Designing a nanobody against a Mycobacterium marinum AMP-binding enzyme

An arginine sits on a strand of our target, close to hydrophobic side chains and just ahead of an acidic loop. The target is an AMP-binding enzyme from Mycobacterium marinum, possibly a single domain of it. Every structure and outcome here was computed, and nothing was measured.

The target sequence: QYLGRADEQVKIRGYRIECGEVTAALTALDGVEQAIVIARDDTPGQPRLVAYYTTTSGTRLDTTDIRTSLSQVLPPYMVPAAFIEIDQLPL

The starting nanobody: QVQLQESGGGLVQAGDSLRLSCTTSGSTSLVLAVGWFRQAPGEEREFGASIWTDGSTNYADSVKGRFTISRDNAKNTVYLQMNSLKAEDTAVYYCAAERVNLANLRKYDDYWGQGTQVTVSS

In silico complex, binder last:
Amino acid sequence: QYLGRADEQVKIRGYRIECGEVTAALTALDGVEQAIVIARDDTPGQPRLVAYYTTTSGTRLDTTDIRTSLSQVLPPYMVPAAFIEIDQLPL
Amino acid sequence: QVQLQESGGGLVQAGDSLRLSCTTSGSTSLVLAVGWFRQAPGEEREFGASIWTDGSTNYADSVKGRFTISRDNAKNTVYLQMNSLKAEDTAVYYCAAERVNLANLRKYDDYWGQGTQVTVSS
Repeated sequence: QYLGRADEQVKIRGYRIECGEVTAALTALDGVEQAIVIARDDTPGQPRLVAYYTTTSGTRLDTTDIRTSLSQVLPPYMVPAAFIEIDQLPL
Repeated sequence: QVQLQESGGGLVQAGDSLRLSCTTSGSTSLVLAVGWFRQAPGEEREFGASIWTDGSTNYADSVKGRFTISRDNAKNTVYLQMNSLKAEDTAVYYCAAERVNLANLRKYDDYWGQGTQVTVSS
């Protein structure tokens, strides 16, 4: 695979995490149109996953419901710490 | 366009407690995390504690067990409860917010308050 862009892999608390796997699980959720998952470690000194997503028109998703759904298919350490809805992903 | 205002600093004795407040205003709906940093004279600013939108928290080893960060979303305020203060905790305490950068999601815009002095005498 080329560079880390499509296969962004990060280490969080000793676990190697494929951000693309988290993105795929999030995009598979009903009502999620597009998503990207990014590892961030700007404040606390430990990296955390942040999920950015768009919703299909007319859909509103509760962050708690998203987290619950991802927890059914992902190990706890892969579930993002924050979920941020935005109008469109930057390209 | 996030403004941060710290308050609650002051002079206290070792062993005392103090609660700092950080009120955020402006475009706060896209703030991912709010944290407290501190800077002693002649030293680099160091991380103290942070709280994320999901309520999870992180603490530097030097303050674990003594400091507690919390949030009141209705007031857009983050608190730092500092217990068992030591002379080594003397510093200017800064509140900082990390806001989503919509032009590049791999970056965050950092916003800082002006700082509040905490002085712990023995």

Numbering runs sequentially along each chain. All mutations were in the binder, and each variant was compared with its parent, the best design up to that point.

1. We begin with D54L in CDR2 and L105G in CDR3. The starting design had no reliable pose, so neither original residue had known contacts. The variant behaved as a compromised binder in the prediction and was dropped. It too lacked a pose, leaving no structural explanation.

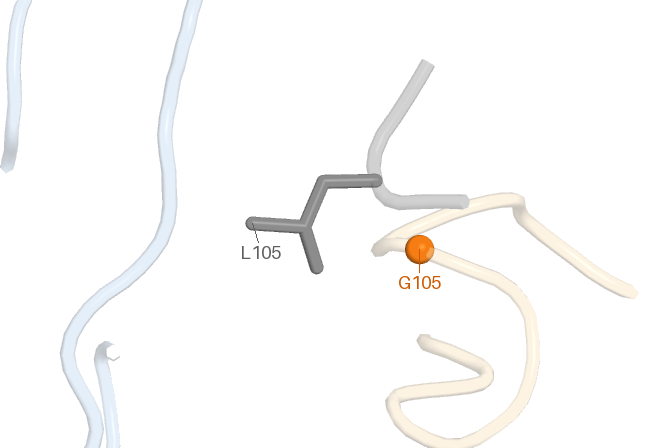
L105G, with the old binder laid onto the new pose and no target residue near enough to draw; close-ups show old side chains gray, new ones orange and target residues blue. Each close-up shows one of several predicted models, with close polar atoms joined by dashes; the discussion ignores those that don't recur across predictions.

2. R106Y and D110Y replaced charged CDR3 residues in that same unplaced design. As a result, predicted affinity increased, and this variant became the parent. Tyr106 packed against target Gly4, Arg5 and Ile38 and hydrogen-bonded to the Arg5 backbone, while Tyr110 only grazed target Asp42. An aromatic ring plausibly suited Arg5's neighborhood better than another positive charge, though the mutations were never separated.

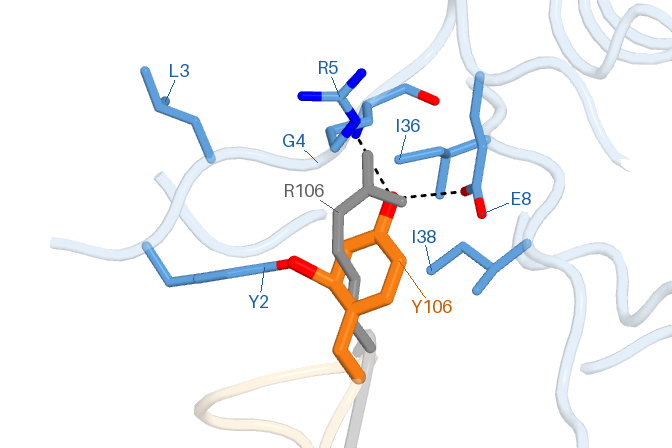
R106Y among target Gly4, Arg5 and Ile38.

3. L32F enlarged a CDR1 leucine that rested on target Arg40, Val50 and Ile84. In the model, the binder performed like the parent, which stayed. Phenylalanine met the same partners, and binder Tyr108 picked up target Asp41. Either hydrophobic side chain apparently served here.

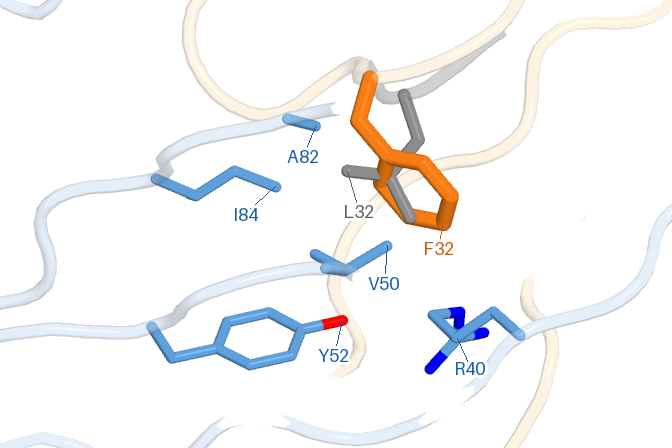
L32F beside target Arg40, Val50 and Ile84.

4. N104A trimmed a CDR3 asparagine lying against target Tyr2. Under this mutation, the modelled interface became neither stronger nor weaker. Alanine made no lasting contact, so the asparagine's packing probably contributed little.

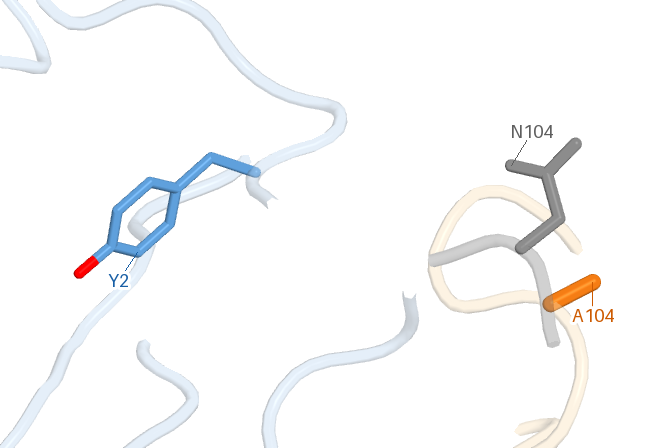
N104A near target Tyr2.

5. N104G came with Y108L, in CDR3; Asn104 had touched target Tyr2, and Tyr108 target Arg40. The thing to know about this pair is that it weakened the predicted interaction. No dependable pose remained. Since alanine had been tolerated at 104, the likely causes were glycine's flexibility, the loss of a ring against Arg40, or both.

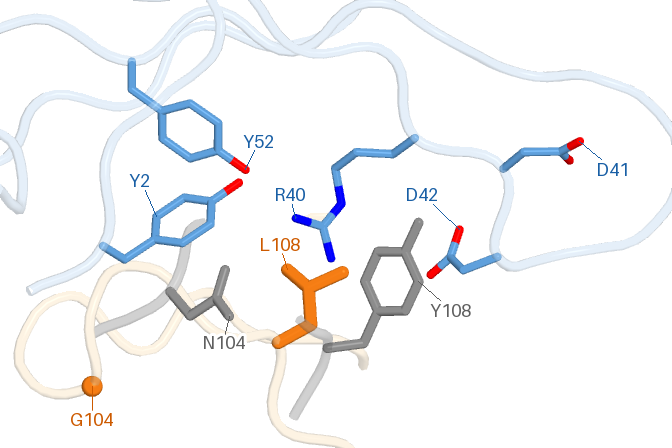
Y108L and N104G laid onto the parent's pose, near target Tyr2 and Arg40.

6. S50N changed a CDR2 serine brushing target Thr43, and V100I a CDR3 valine packed against target Tyr52 and Ile84. With both in place, computed binding stayed level. The new residues kept those contacts, and binder Trp52 reached target Ala82. The slight extra bulk seemed to add little.

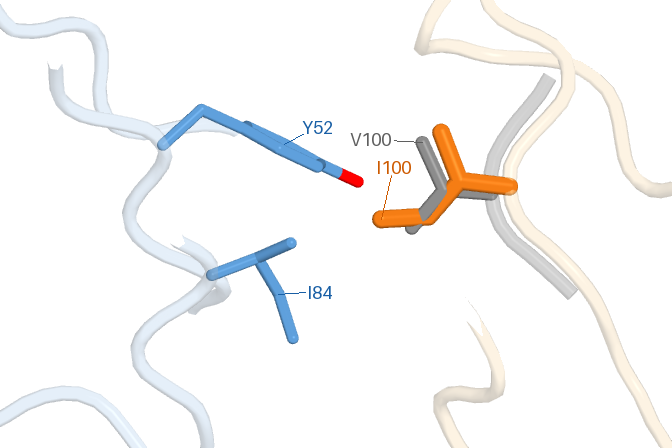
V100I against target Tyr52 and Ile84.

7. L32A and Y108F altered residues that both lay on target Arg40, with Leu32 also covering Val50 and Ile84. The variant behaved as a binder equivalent to the parent in the prediction. Ala32 merely skimmed Ile84, while Phe108 kept Arg40 and added target Asp42. Binder Trp52 gained target Ala82, and the binder's Leu105 backbone hydrogen-bonded to target Tyr52, perhaps offsetting the lost packing. Tyr108's hydroxyl looked dispensable in this parent.

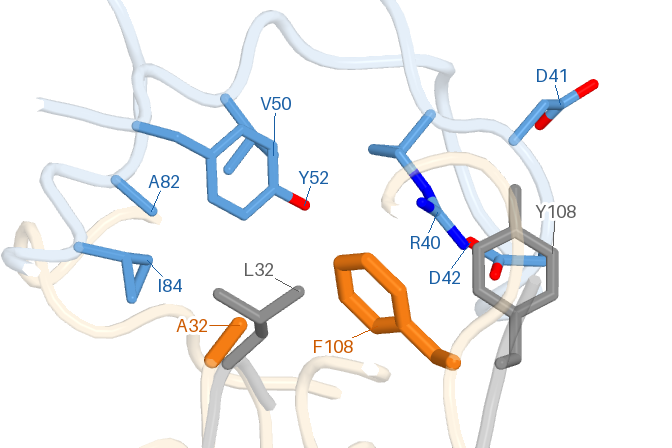
Y108F and L32A around target Arg40, Asp42, Val50 and Ile84.

8. L32I revisited that leucine, alongside T53N at a CDR2 threonine lightly touching target Ala81 and Ala82. Predicted affinity held. Ile32 kept target Arg40 and Ile84 but lost Val50, Asn53 grazed Ile84, and binder Tyr108 gained target Asp41. These small shifts may have balanced out.

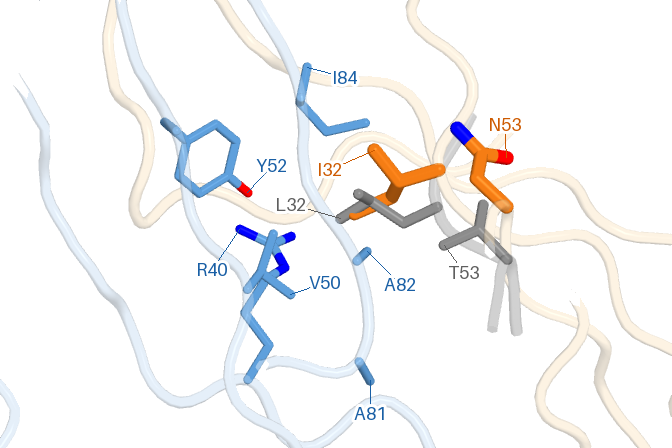
L32I and T53N near target Arg40, Val50, Ala81, Ala82 and Ile84.

9. W52P and D54F both fell in CDR2. Binder Trp52 had packed on target Arg48 and Val50, and Asp54 had lain against target Ala81, hydrogen-bonded backbone to backbone. Once modelled, the binder underperformed the parent and had no trustworthy pose. Proline removes a broad ring and constrains the backbone, which could explain this, but Phe54 may share the blame.

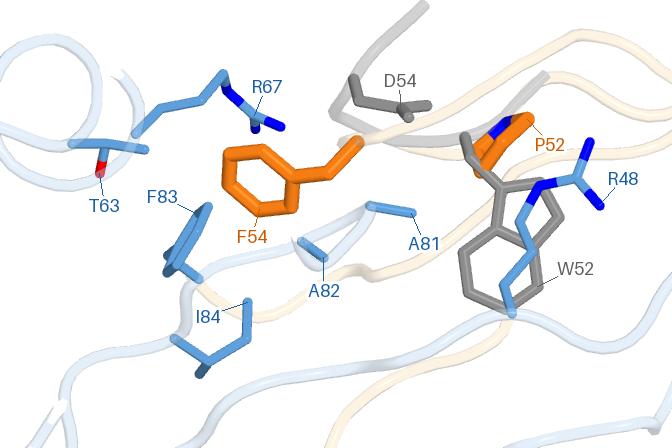
W52P and D54F laid onto the parent's pose, near target Arg48, Ala81 and Ala82.

10. D54S and N104R replaced the residues touching target Ala81 and Tyr2, respectively. Under these mutations, the predicted interface became much weaker, and the pose was lost. Aspartate may have helped shape CDR2, or the added positive charge may have suited this arginine-rich site poorly.

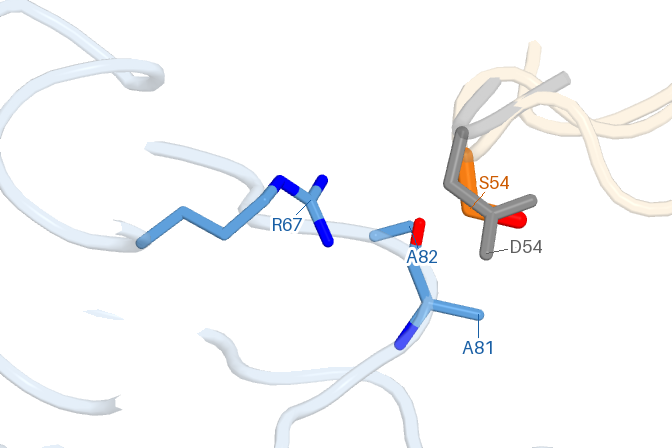
D54S laid onto the parent's pose, near target Arg67, Ala81 and Ala82.

11. N58D changed a CDR2 asparagine hydrogen-bonded to target Arg48, and V100P the valine on target Tyr52 and Ile84. This pair greatly strengthened the predicted interaction, giving us a new parent. Asp58 formed a salt bridge with Arg48, packed on target Gly45 and hydrogen-bonded to the target's Gln46 backbone. Pro100 kept only Tyr52. Binder Phe47 lost target Thr43, and binder Leu105 lost its backbone hydrogen bond to target Arg40. Charge pairing is the natural explanation, although proline may also have helped by stiffening CDR3.

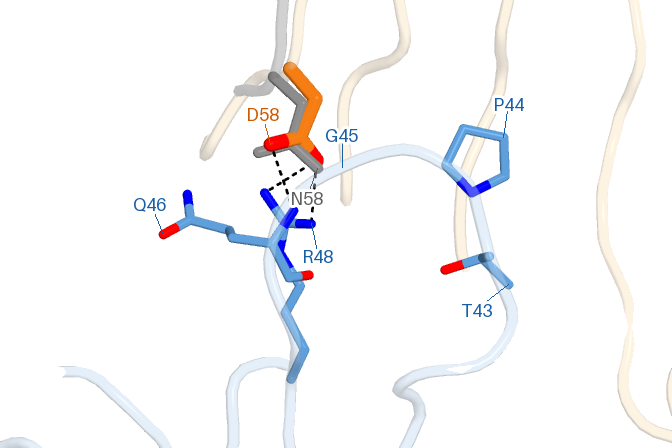
N58D with target Gly45, Gln46 and Arg48.

12. S29W enlarged a CDR1 serine at the edge of target Ile84, and D54Q replaced the aspartate on target Ala81. With these in place, computed binding fell sharply. Trp29 found no stable partner. Gln54 moved to target Thr63 and Ala82 and hydrogen-bonded to the Phe83 backbone, while binder Asp58 traded its Gly45 contact and Gln46 hydrogen bond for packing on Gln46. A displaced CDR2 may have cost more than the new contacts returned.

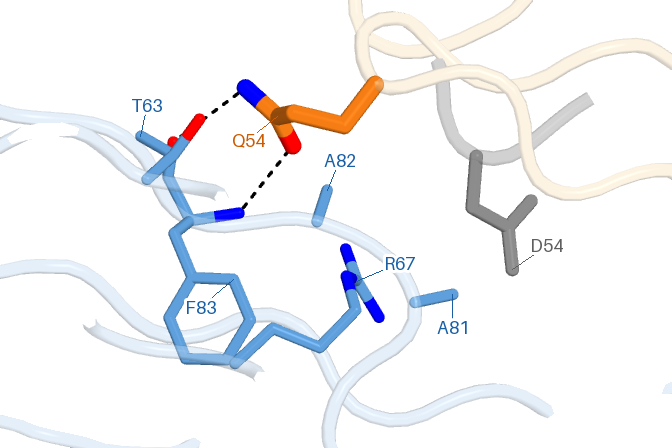
D54Q near target Thr63, Ala81, Ala82 and Phe83.

13. L32F returned on the current parent, where Leu32 touched target Val50 and Ile84. The variant behaved as an improved binder in the prediction and was carried forward. Phe32 packed on target Arg40, whose salt bridge with binder Glu98 disappeared. The backbones of binder Leu105 and Tyr106 now hydrogen-bonded to Arg40, and Leu105 reached target Ile86. The ring may have positioned the arginine for CDR3. This mutation had been neutral earlier, so its value evidently depended on the rest of the binder.

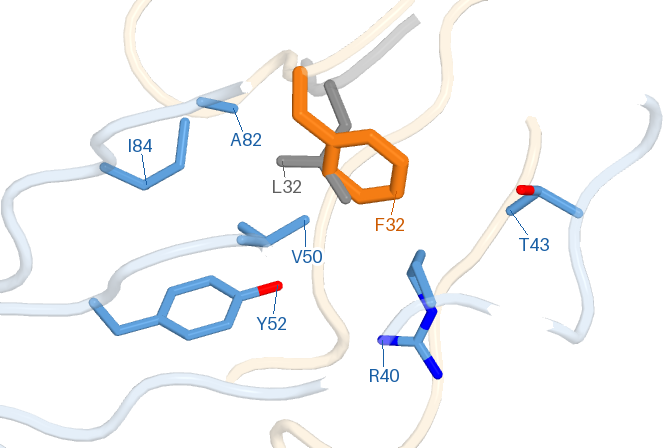
L32F near target Arg40, Val50 and Ile84.

14. V31I in CDR1 and A103R in CDR3 changed residues that only brushed target Ile84 and Pro90, respectively. Predicted affinity held. Both replacements remained just as peripheral, which probably explains the indifference.

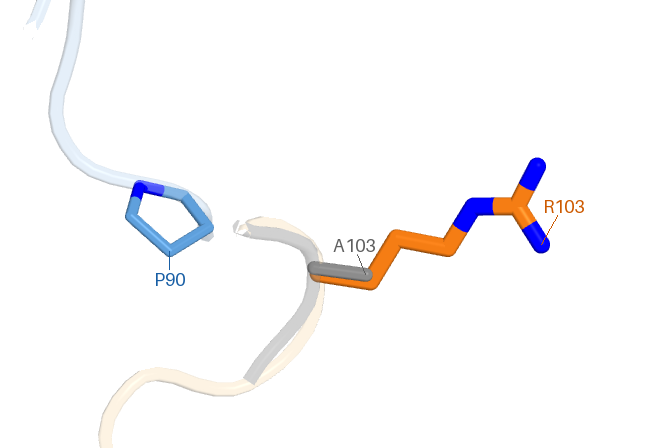
A103R beside target Pro90.

15. A103R, again by target Pro90, was joined by K107S at a CDR3 lysine marginally touching target Arg40. The modelled binder performed like the parent. Both contacts stayed faint, suggesting that charge mattered little at these edges.

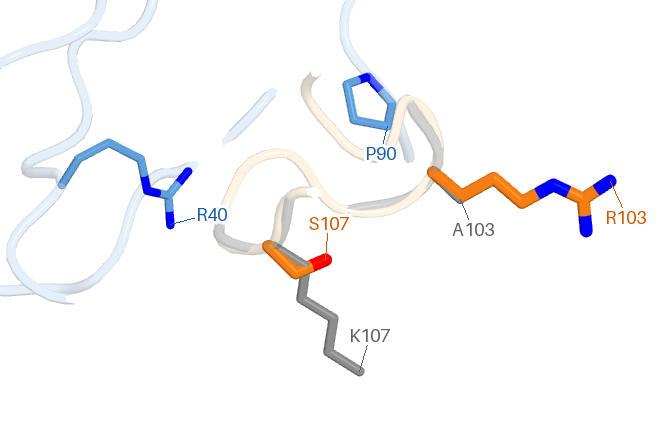
K107S and A103R near target Arg40 and Pro90.

16. F32L removed the phenylalanine from target Arg40. With it came Y108R, replacing a tyrosine that packed on target Arg40, Asp42 and Thr43 and hydrogen-bonded to the Asp42 backbone. Under these mutations, the predicted interface became far weaker. Leu32 returned to target Val50 and Ile84. Arg108 formed a salt bridge with Asp42 but pressed its charge against Arg40, and binder Phe37 lost target Pro44. Repulsion and the loss of both rings probably outweighed the salt bridge.

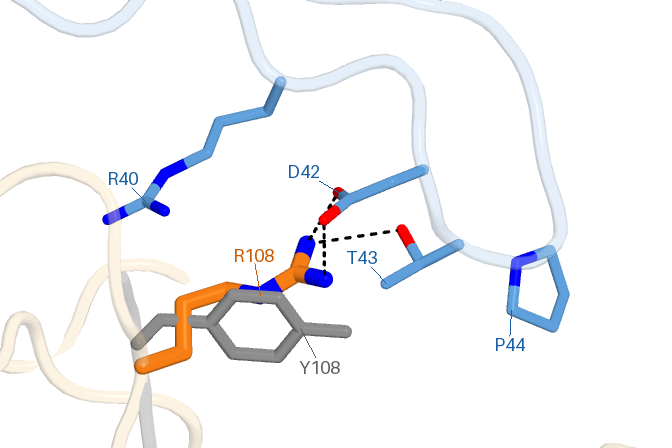
Y108R among target Arg40, Asp42, Thr43 and Pro44.

17. T28I altered a CDR1 threonine with no consistent contact, and T53S a threonine hydrogen-bonded to the target's Ala81 backbone. This pair left the predicted interaction about where it was. Ile28 stayed unengaged, Ser53 packed on target Ala82, and binder Pro100 gained target Ile84, possibly compensating for the lost hydrogen bond.

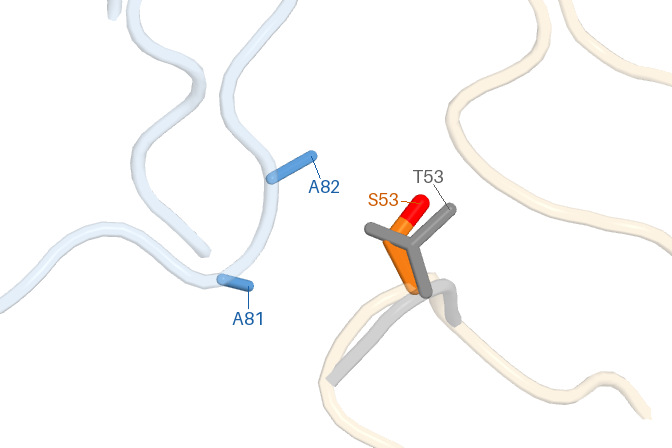
T53S beside target Ala81 and Ala82.

The best design overall was variant 13, carrying L32F, N58D, V100P, R106Y and D110Y. It had a confidently modelled interface and was predicted to bind far better than the start.

Its sequence: QVQLQESGGGLVQAGDSLRLSCTTSGSTSLVFAVGWFRQAPGEEREFGASIWTDGSTDYADSVKGRFTISRDNAKNTVYLQMNSLKAEDTAVYYCAAERPNLANLYKYDYYWGQGTQVTVSS

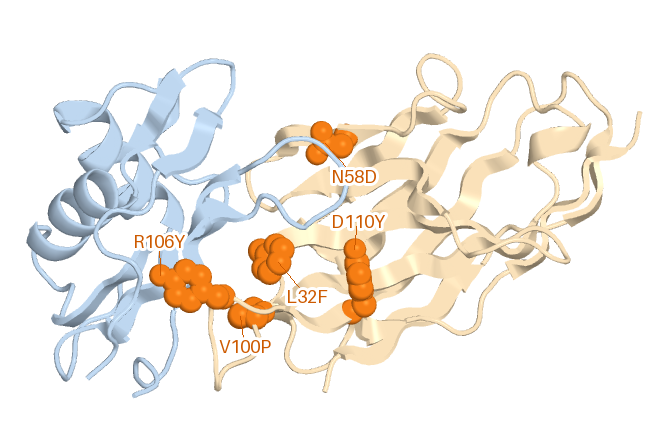
The final complex, with the target pale blue, the binder pale orange and side chains that differ from the start as orange spheres.

So what does this target want? Around its Arg40, the predictions favor aromatic rings at binder positions 32, 52 and 108, with backbone hydrogen bonds from 105 and 106. Toward its Arg48, they favor aspartate at 58, a mutation that arrived together with proline at 100, against target Tyr52. They also favor tyrosine at 106, against target Arg5 and Ile38. Hydrophobic packing completed the model: binder Leu105 on target Tyr52, Ile86 and Pro90, and framework Phe37 and Phe47 on target Pro44.

Binder positions 28, 31, 103 and 107 tolerated the changes tried. The predictions argue against proline at 52, a nonaromatic residue at 108, especially a positive one pressed against Arg40, and any replacement of binder Asp54 beside target Ala81. Each of those came with a second mutation, however, so these cautions remain inferences.